User: What is the target, and where does the binder sit on it?

Advisor: It is a helicase associated domain-containing protein from Streptomyces, possibly just one domain of it. The binder, a nanobody, sits across several helices and adjoining loops. Everything said here about structure and binding is a computer prediction, not a measurement.

User: Here are the sequences, each numbered sequentially rather than by an antibody scheme.

Target: MGSAPTSQSRRRRQEPGPQQRRDGDGGGTAAGPRRQRPGRLSSAVGERHARSWAADHGHLCPPIKIVRDGFPLGKWLDSQRQLAKKRTSPSPTQQVLATIDPWWNPPWPILWQRAYHHAHTHPRHPVARQWLHNQQRGWPLLHPHQQHLLTTASLLSM

Starting nanobody: QVQLQESGGGVVGPGGSLRLACAFSGRTSSILGSAWFRQTPGEERDFVAAILWFGDITSYGDFVEGRFTITRDNAKNTVNLQMNFLKPEDTADYYCAASRGTAVVANPDYWGQGTQVTVSS

A model of the two together, with the target as the first chain:
């Protein structure tokens, strides 16, 4: 009986951030609305849900409507892709996403990448088979890396 | 079904080198990348190195510090881990894994049985 090892591995971490600050136990609204950096707090939550999705599904290209534990992960990832178009170098969040899945933000339409992952996972599904057939019919119009993904996975039969 | 077979483990002195290999067999056309992990008794697995089939994209765990190199040999259908400047802290069972996704480290679908590396002084 083969046993699957745990998929979760623990990274060795330096322990440099012990910031156990005792804040005064003030009454009322002493903890009031603190100014969190926009995007940073949301980014940490998004990064956590992205990791969880990738652990389950193997990529960071969920359908746009996917919600995980109340978090709109699909929309959030698409917003990160839109932000990336405005930058010359990746943000810290985008670096984390690329570490999880180097193809999280491909240079072709995300709908293509979503269809690719569906076909790769379910190659016998009728929708996937038709989609793959269409890729072969339109082969010259594909980006070279799209062609590489299709041939490396051996999804197209001649 | 994909089967992974590790080889190349053994005993070596500090500062020495070993080359681990992971051979793939079965329906390997669905694999998009591979990774090595290691585990010592009583601890959880640590990520060592990963390679994605496209673009020679590689990544390494922080503790590697440039000492290990992961490579793929398409002709032999293997992934290799060259380990140099080995330390006693590198003593562990080393496992290769393979993923059908592009998120190779987060989603290892298949595992080998492991090969022991012992670095003793």
């Amino acid at each position: 009986m083969g046993s699957a090892p745990t998929s979760q591995s623990r990274r060795r971490r330096q322990e440099p951030g012990p910031q156990q600050r005792r804040d005064g136990d003030g009454g009322g609204t002493a903890a009031g609305p603190r100014r969190q950096r926009p995007g940073r707090l949301s980014s940490a939550v998004g990064e956590r849900h992205a990791r969880s999705w990738a652990a389950d599904h193997g990529h960071l290209c969920p359908p746009i409507k996917i919600v995980r534990d109340g978090f709109p992960l699909g929309k959030w990832l698409d917003s990160q892709r839109q932000l990336a178009k405005k930058r010359t170098s990746p943000s810290p969040t985008q670096q984390v996403l690329a570490t999880i899945d180097p193809w999280w933000n491909p240079p072709w339409p995300i709908l293509w990448q979503r269809a690719y992952h569906h076909a790769h996972t379910h190659p016998r599904h009728p929708v996937a088979r038709q989609w793959l057939h269409n890729q072969q019919r339109g082969w010259p119009l594909l980006h070279p890396h799209q062609q590489h993904l299709l041939t490396t996975a051996s999804l197209l039969s001649m | 079904q994909v089967q992974l077979q590790e080889s190349g483990g053994g005993v070596v002195g500090p500062g020495g080198s070993l080359r681990l290999a992971c051979a793939f067999s079965g329906r390997t056309s669905s694999i998009l990348g591979s990774a090595w992990f290691r585990q010592t008794p009583g601890e959880e697995r640590d990520f060592v190195a990963a390679i994605l089939w496209f673009g020679d994209i590689t990544s390494y765990g922080d503790f590697v510090e440039g000492r290990f190199t992961i490579t793929r040999d398409n002709a032999k259908n293997t992934v290799n881990l060259q380990m140099n400047f080995l330390k006693p802290e590198d003593t562990a069972d080393y496992y290769c894994a393979a993923s059908r996704g592009t998120a190779v480290v987060a989603n290892p679908d298949y595992w080998g049985q492991g090969t022991q590396v012992t670095v003793s002084s």

How do they meet?

Advisor: In the binder's CDR1, Leu32 rests against target His120 and Ala153. In CDR2, Leu52 and Ile57 meet target Pro102, while Phe54 lies among target Trp103, His148, Leu149 and Thr152. In CDR3, Thr102 and Ala103 form backbone hydrogen bonds with target Gly58, and Asn107 bonds to the backbone of target Ala55.

User: All substitutions are in the nanobody. What happens with Leu32His and Thr102Asn?

Advisor: This variant is expected to be a much weaker binder, with no reliable placement on the target. Histidine makes a hydrophobic contact more polar. Binder Thr102 also hydrogen-bonds to target Asp101 and touches Trp103 and His117, a fit that asparagine may not reproduce. Either change could be responsible.

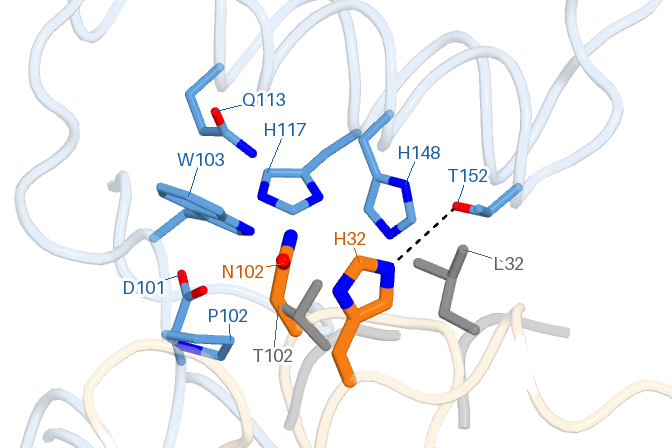
Thr102Asn and Leu32His near target Asp101, Trp103 and His117, with old side chains gray, new ones orange and target residues blue. The close-ups each come from a single predicted structure, whose polar contacts are dashed; the text follows the consensus of the predictions, so the two can differ.

User: What about Gly101Thr and Ala106Leu in CDR3?

Advisor: A weaker binder is expected, so the starting design stays. Thr101 hydrogen-bonds to the backbone of target Gly58, and Leu106 trades target Ala54 for Arg51, Ala55 and Ile100. But the nanobody shifts, Ser30 and Leu32 leave target His120, and binder Trp53 leaves Thr152. Those losses may outweigh the gains.

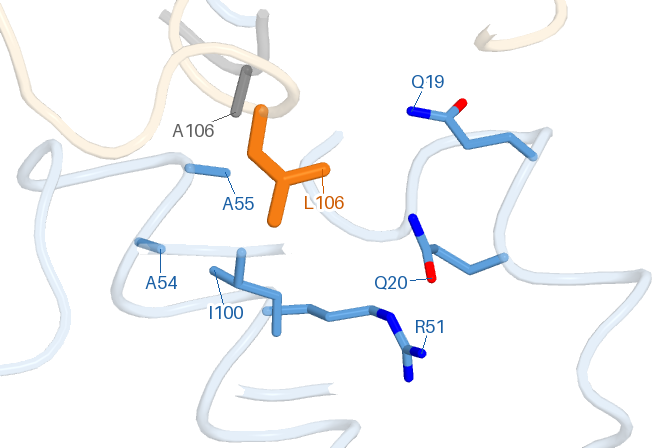
Ala106Leu near target Arg51, Ala54, Ala55 and Ile100.

User: And Ile57Phe with Asp109Gln?

Advisor: The pair is expected to give a stronger binder, and becomes the best design so far. Binder Phe57 meets target Pro102 as isoleucine did, in a shifted pose, and residue 109 has no lasting contact before or after. Aromatic rings stack well on proline, which may help, but the contacts do not settle the cause.

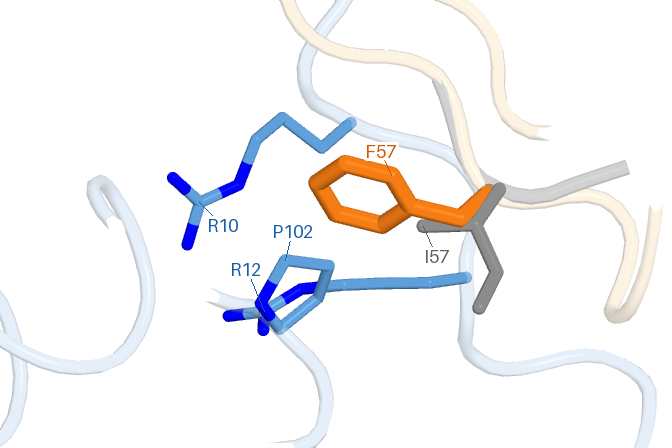
Ile57Phe near target Pro102, with the old binder laid onto the new pose.

User: Building on that, what do Gly55Tyr and Asn107Thr do?

Advisor: They are expected to make a much weaker binder, with no dependable pose. Binder Gly55 only grazes target His145 and His148, and tyrosine may be too large there. Threonine is shorter than asparagine and might miss the hydrogen bond to target Ala55.

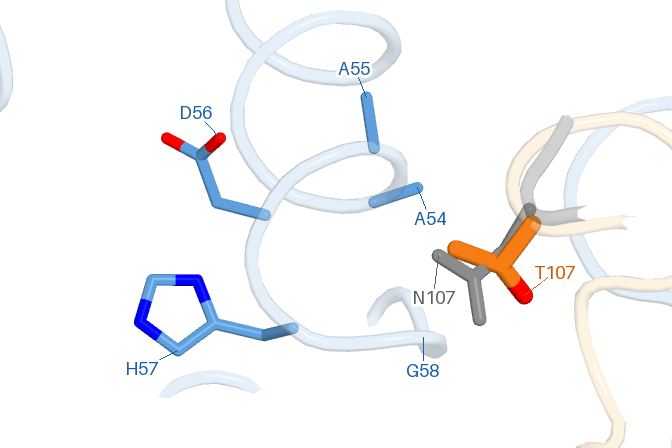
Asn107Thr near target Ala55 and Gly58.

User: How about Phe57Met and Thr102Ser?

Advisor: Here the expectation is a much weaker binder. The pose shifts, though Met57 still meets target Pro102. Ser102 keeps the hydrogen bonds to target Gly58 and Asp101 but loses contact with Trp103. That suggests threonine's methyl group matters, although losing the ring at 57 may contribute.

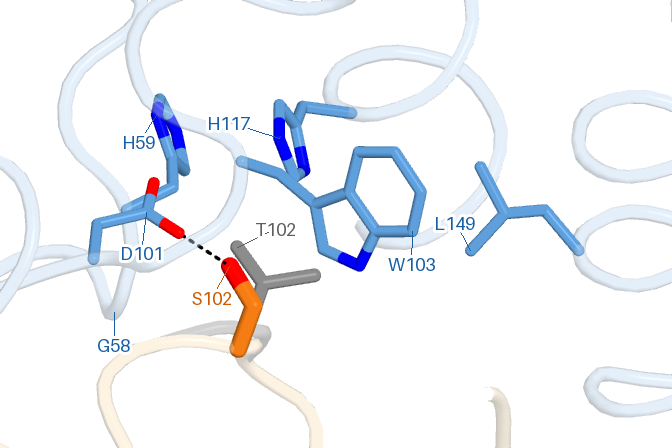
Thr102Ser near target Gly58, Asp101 and Trp103.

User: What if Leu32Gln, Gly55Arg, Phe57Val and Thr102Tyr come together?

Advisor: That variant is expected to be a much weaker binder, and its position is uncertain. Glutamine puts a polar group by target Ala153, arginine adds bulk and charge near His145, valine offers Pro102 less surface, and tyrosine may crowd the Gly58 contact. Their effects cannot be separated.

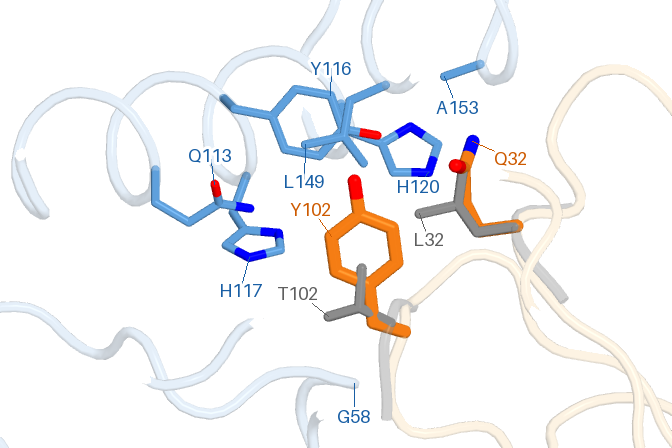
Thr102Tyr and Leu32Gln near target Gly58, His117 and His120, with the variant laid onto the earlier pose.

User: What comes of Leu32Phe and Phe54Tyr?

Advisor: A much weaker binder is expected, without a convincing pose. Phenylalanine may be too broad where leucine met target His120 and Ala153. Tyrosine brings a hydroxyl toward target Trp103, His148 and Leu149, where it may lack room or a partner.

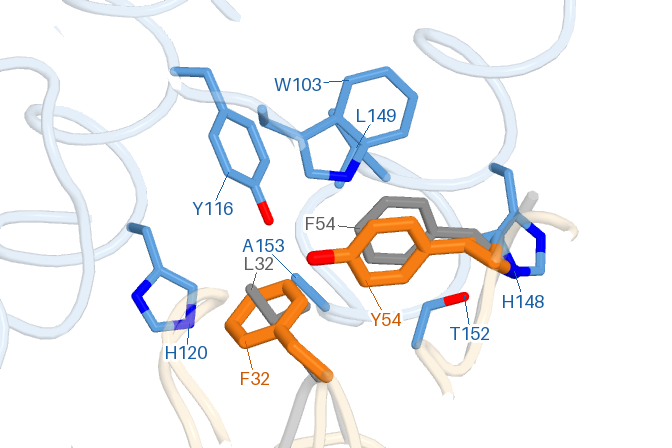
Phe54Tyr and Leu32Phe near target Trp103, His120, Leu149 and Ala153.

User: And Phe57Asp with Thr102Tyr?

Advisor: This too is expected to be a much weaker binder, with no reliable placement. Aspartate sets a charge against the nonpolar ring of target Pro102, and tyrosine is far larger than the threonine that fits beside target Asp101 and Trp103.

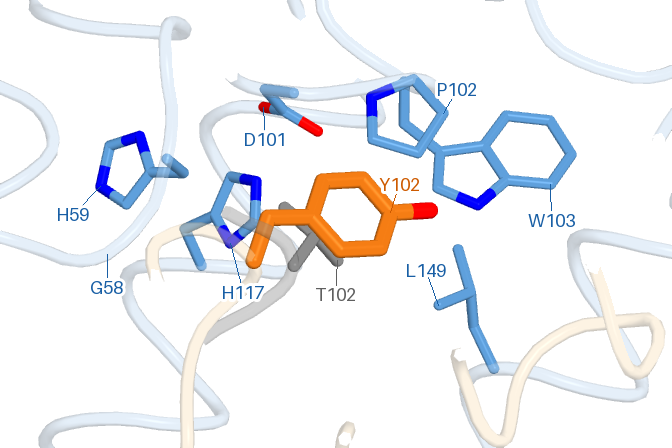
Thr102Tyr near target Gly58, Asp101 and Trp103, with the variant laid onto the earlier pose.

User: How does the set Phe54Val, Arg100Val, Gly101Arg and Ala103Asp fare?

Advisor: It is expected to yield a much weaker binder that finds no settled position. Valine at 54 removes the ring beside target Trp103. The other changes reshape the CDR3 stretch that bonds to target His120 and Gly58, with Asp103 bringing a like charge toward target Asp101. Any could contribute.

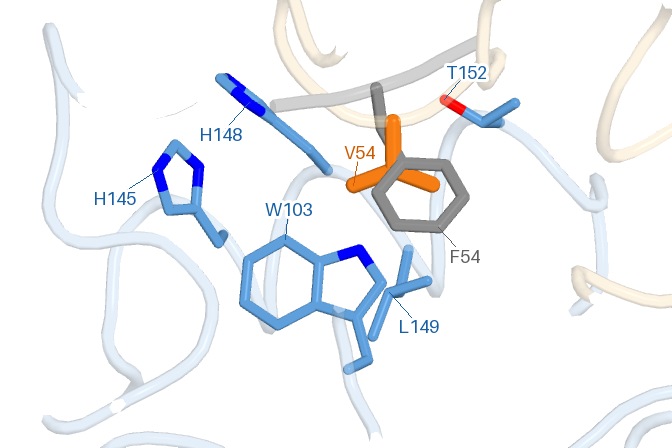
Phe54Val near target Trp103, His148 and Leu149, with the variant laid onto the earlier pose.

User: What about Phe57Ile and Ala103Leu?

Advisor: The variant is expected to be a much weaker binder, with an uncertain pose. Ile57 was workable in the starting design, so suspicion falls on Leu103. The alanine it replaces sits close against target Gly58, Ile100 and Asp101, probably leaving little spare room.

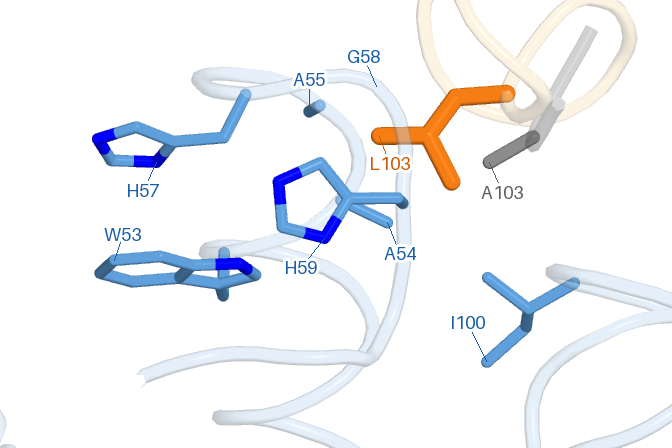
Ala103Leu near target Gly58 and Ile100, with the variant laid onto the earlier pose.

User: And Ala103Thr with Asn107Tyr?

Advisor: Again a much weaker binder is expected, and no pose is trustworthy. Branched threonine may crowd the backbone pairing with target Gly58, while tyrosine removes the amide suited to bonding with target Ala55.

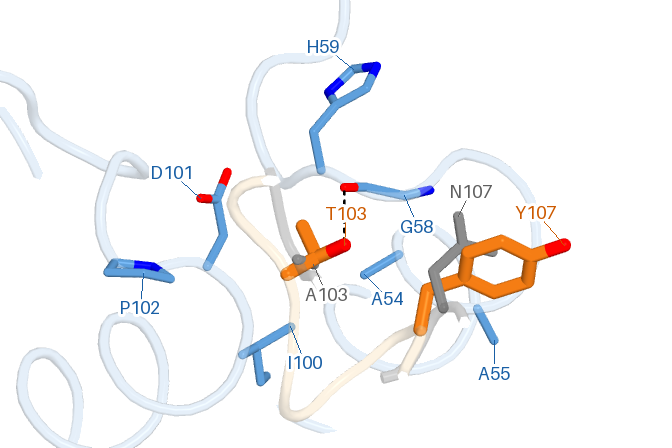
Ala103Thr and Asn107Tyr near target Ala55, Gly58 and Ile100.

User: In CDR1, what do Ser29Gly and Leu32Trp do?

Advisor: They are expected to produce a much weaker binder, lacking a clear placement. Binder Ser29 only brushes target Thr152, Ala153 and Ser154, though glycine could loosen the loop. Tryptophan may not fit leucine's space by target His120.

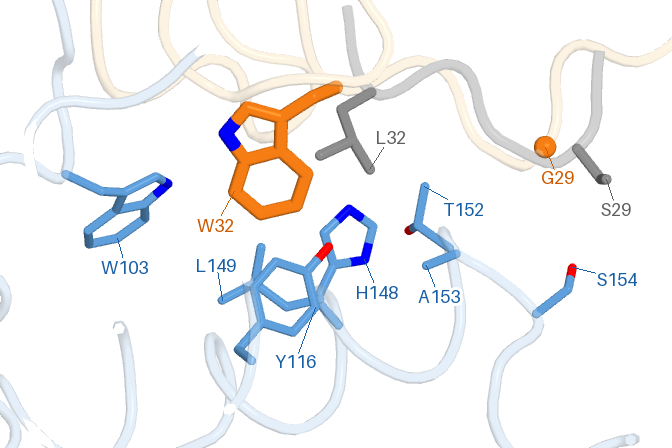
Leu32Trp and Ser29Gly near target Tyr116, Thr152 and Ala153.

User: In CDR2, what about Gly55Pro and Phe57Tyr?

Advisor: This variant is expected to be a stronger binder, and is now the best design so far. Pro55 rests on target Trp103, and Tyr57 keeps a ring on Pro102. As the pose shifts, binder Phe54 gains a backbone hydrogen bond to Trp103 and Thr102 touches target His117 again, while binder Trp53 leaves Thr152. Proline may stiffen the loop in a useful shape, but its effect is not isolated.

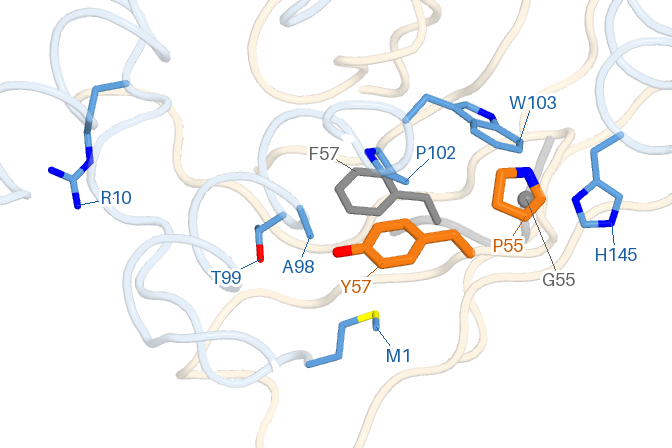
Phe57Tyr and Gly55Pro near target Pro102 and Trp103.

User: From there, what happens with Tyr57Ile, Arg100Gly, Gly101Val and Ala106Gly?

Advisor: A weaker binder is expected. Val101 touches target Gly58 and Gly106 bonds to the backbone of target Ile100, but Ile57 loses Pro102 and Gly100 loses the hydrogen bond to His120. In the shifted pose, binder Ser30 and Leu32 also leave His120, Leu32 moving to target Leu149 and Thr152, and Phe54 loses its bond to Trp103. The new contacts apparently do not compensate.

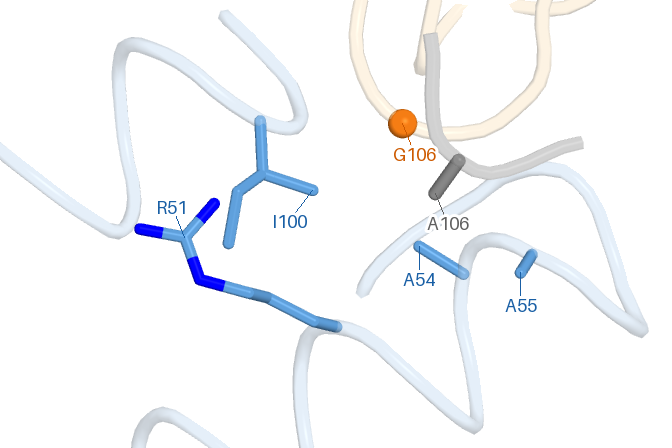
Ala106Gly near target Ala54 and Ile100.

User: And Leu52Ile, Phe54His, Arg100Trp and Gly101Pro?

Advisor: Together they are expected to give a much weaker binder, with no dependable pose. Isoleucine reshapes a contact with target Pro102, and histidine is more polar than the phenylalanine beside Leu149. Tryptophan and proline may distort CDR3 near target His120 and Gly58. No single cause stands out.

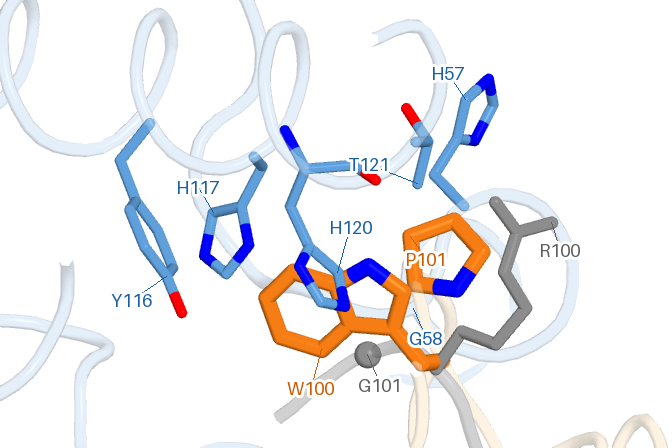
Arg100Trp and Gly101Pro near target Gly58 and His120, with the variant laid onto the earlier pose.

User: What do Ser30Asn, Tyr57Phe, Val105Ile and Ala106Glu do?

Advisor: The result is expected to be a stronger binder, making it the best design so far. Where alanine met only target Ala54, Glu106 also reaches Arg11, Arg51 and Ala55, forming a salt bridge with Arg51. Asn30 keeps the backbone bond to target His120, Phe57 adds Thr99, and Ile105 skims Gln8 and Thr99. The pose shifts, and binder Pro55 gains target Pro102. Charge pairing is a plausible reason, though the credit may be shared.

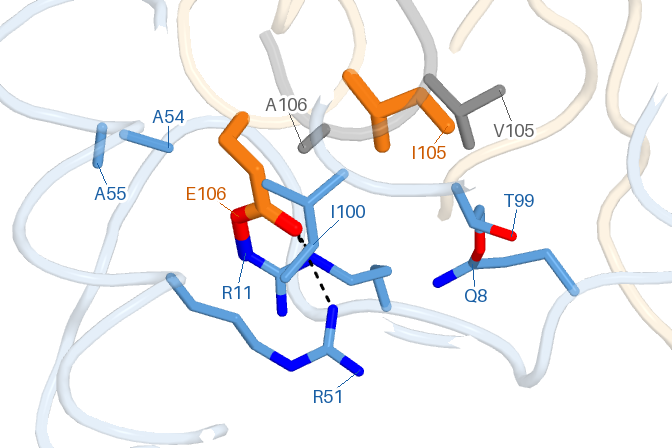
Ala106Glu and Val105Ile near target Arg11, Arg51 and Thr99.

User: On that design, how about Phe54Ile, Asp56Ser, Gly101Ser and Ile105Asn?

Advisor: This variant is expected to be a much weaker binder. Ile54 keeps the backbone bond to target Trp103 and gains Thr152, but no longer lies against Trp103 or His145. Ser101 touches target Gly58, Ser56 makes no lasting contact, and Asn105 stays peripheral. With a shift in pose, binder Pro55 leaves target Pro102 and Glu106 leaves Ala55. The missing ring at 54 is a likely contributor.

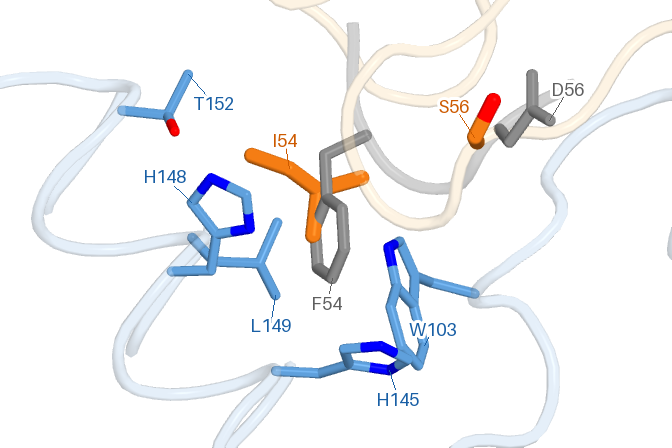
Phe54Ile and Asp56Ser near target Trp103, His145 and Leu149.

User: And Asp56Arg with Arg100Leu?

Advisor: It is expected to be about as strong a binder, so neither substitution is kept. Binder residue 56 still has no lasting contact. Despite a shift in pose, Leu100 bonds to target His120 through the backbone as arginine did, which may explain the tolerance.

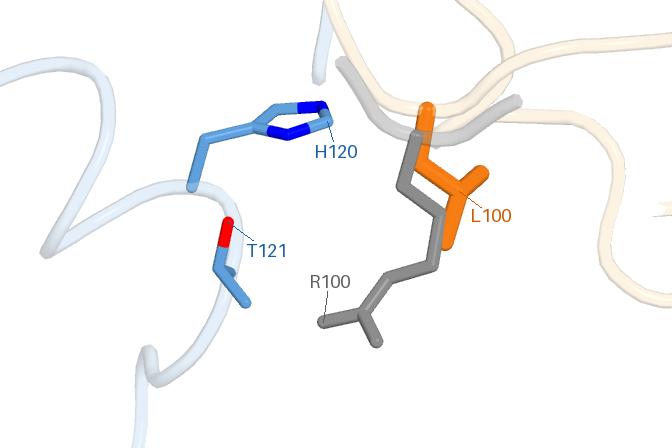
Arg100Leu near target His120 and Thr121.

User: Which design is best overall?

Advisor: The one carrying Ser30Asn, Gly55Pro, Ile57Phe, Val105Ile, Ala106Glu and Asp109Gln. It is expected to be a much stronger binder than the start, with a confidently modelled interface.

Its sequence is: QVQLQESGGGVVGPGGSLRLACAFSGRTSNILGSAWFRQTPGEERDFVAAILWFPDFTSYGDFVEGRFTITRDNAKNTVNLQMNFLKPEDTADYYCAASRGTAVIENPQYWGQGTQVTVSS

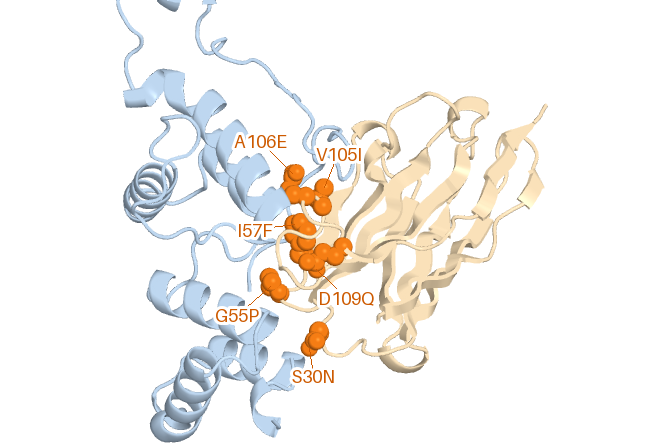
The final complex, with the target pale blue, the binder pale orange and side chains that differ from the start as orange spheres.

User: What does this target want from a binder?

Advisor: The predictions favor a ring-rich CDR2 against target Pro102 and Trp103, with phenylalanine at binder position 54, proline at 55 and an aromatic residue at 57, alongside Leu52. In CDR3 they favor Thr102 and a small Ala103 pairing with target Gly58, Asn107 bonding to Ala55, and glutamate at 106 facing Arg51. Target His120 is held by binder Leu32 and by backbone bonds at 30 and 100, where the side chain has some freedom.

The predictions disfavor polar or bulky replacements for binder Leu32, swapping out Phe54, Gly101, Thr102 or Asn107, enlarging Ala103, and gaining local contacts at the cost of target His120. Because the substitutions always come in groups, these preferences are inferences from the overall pattern.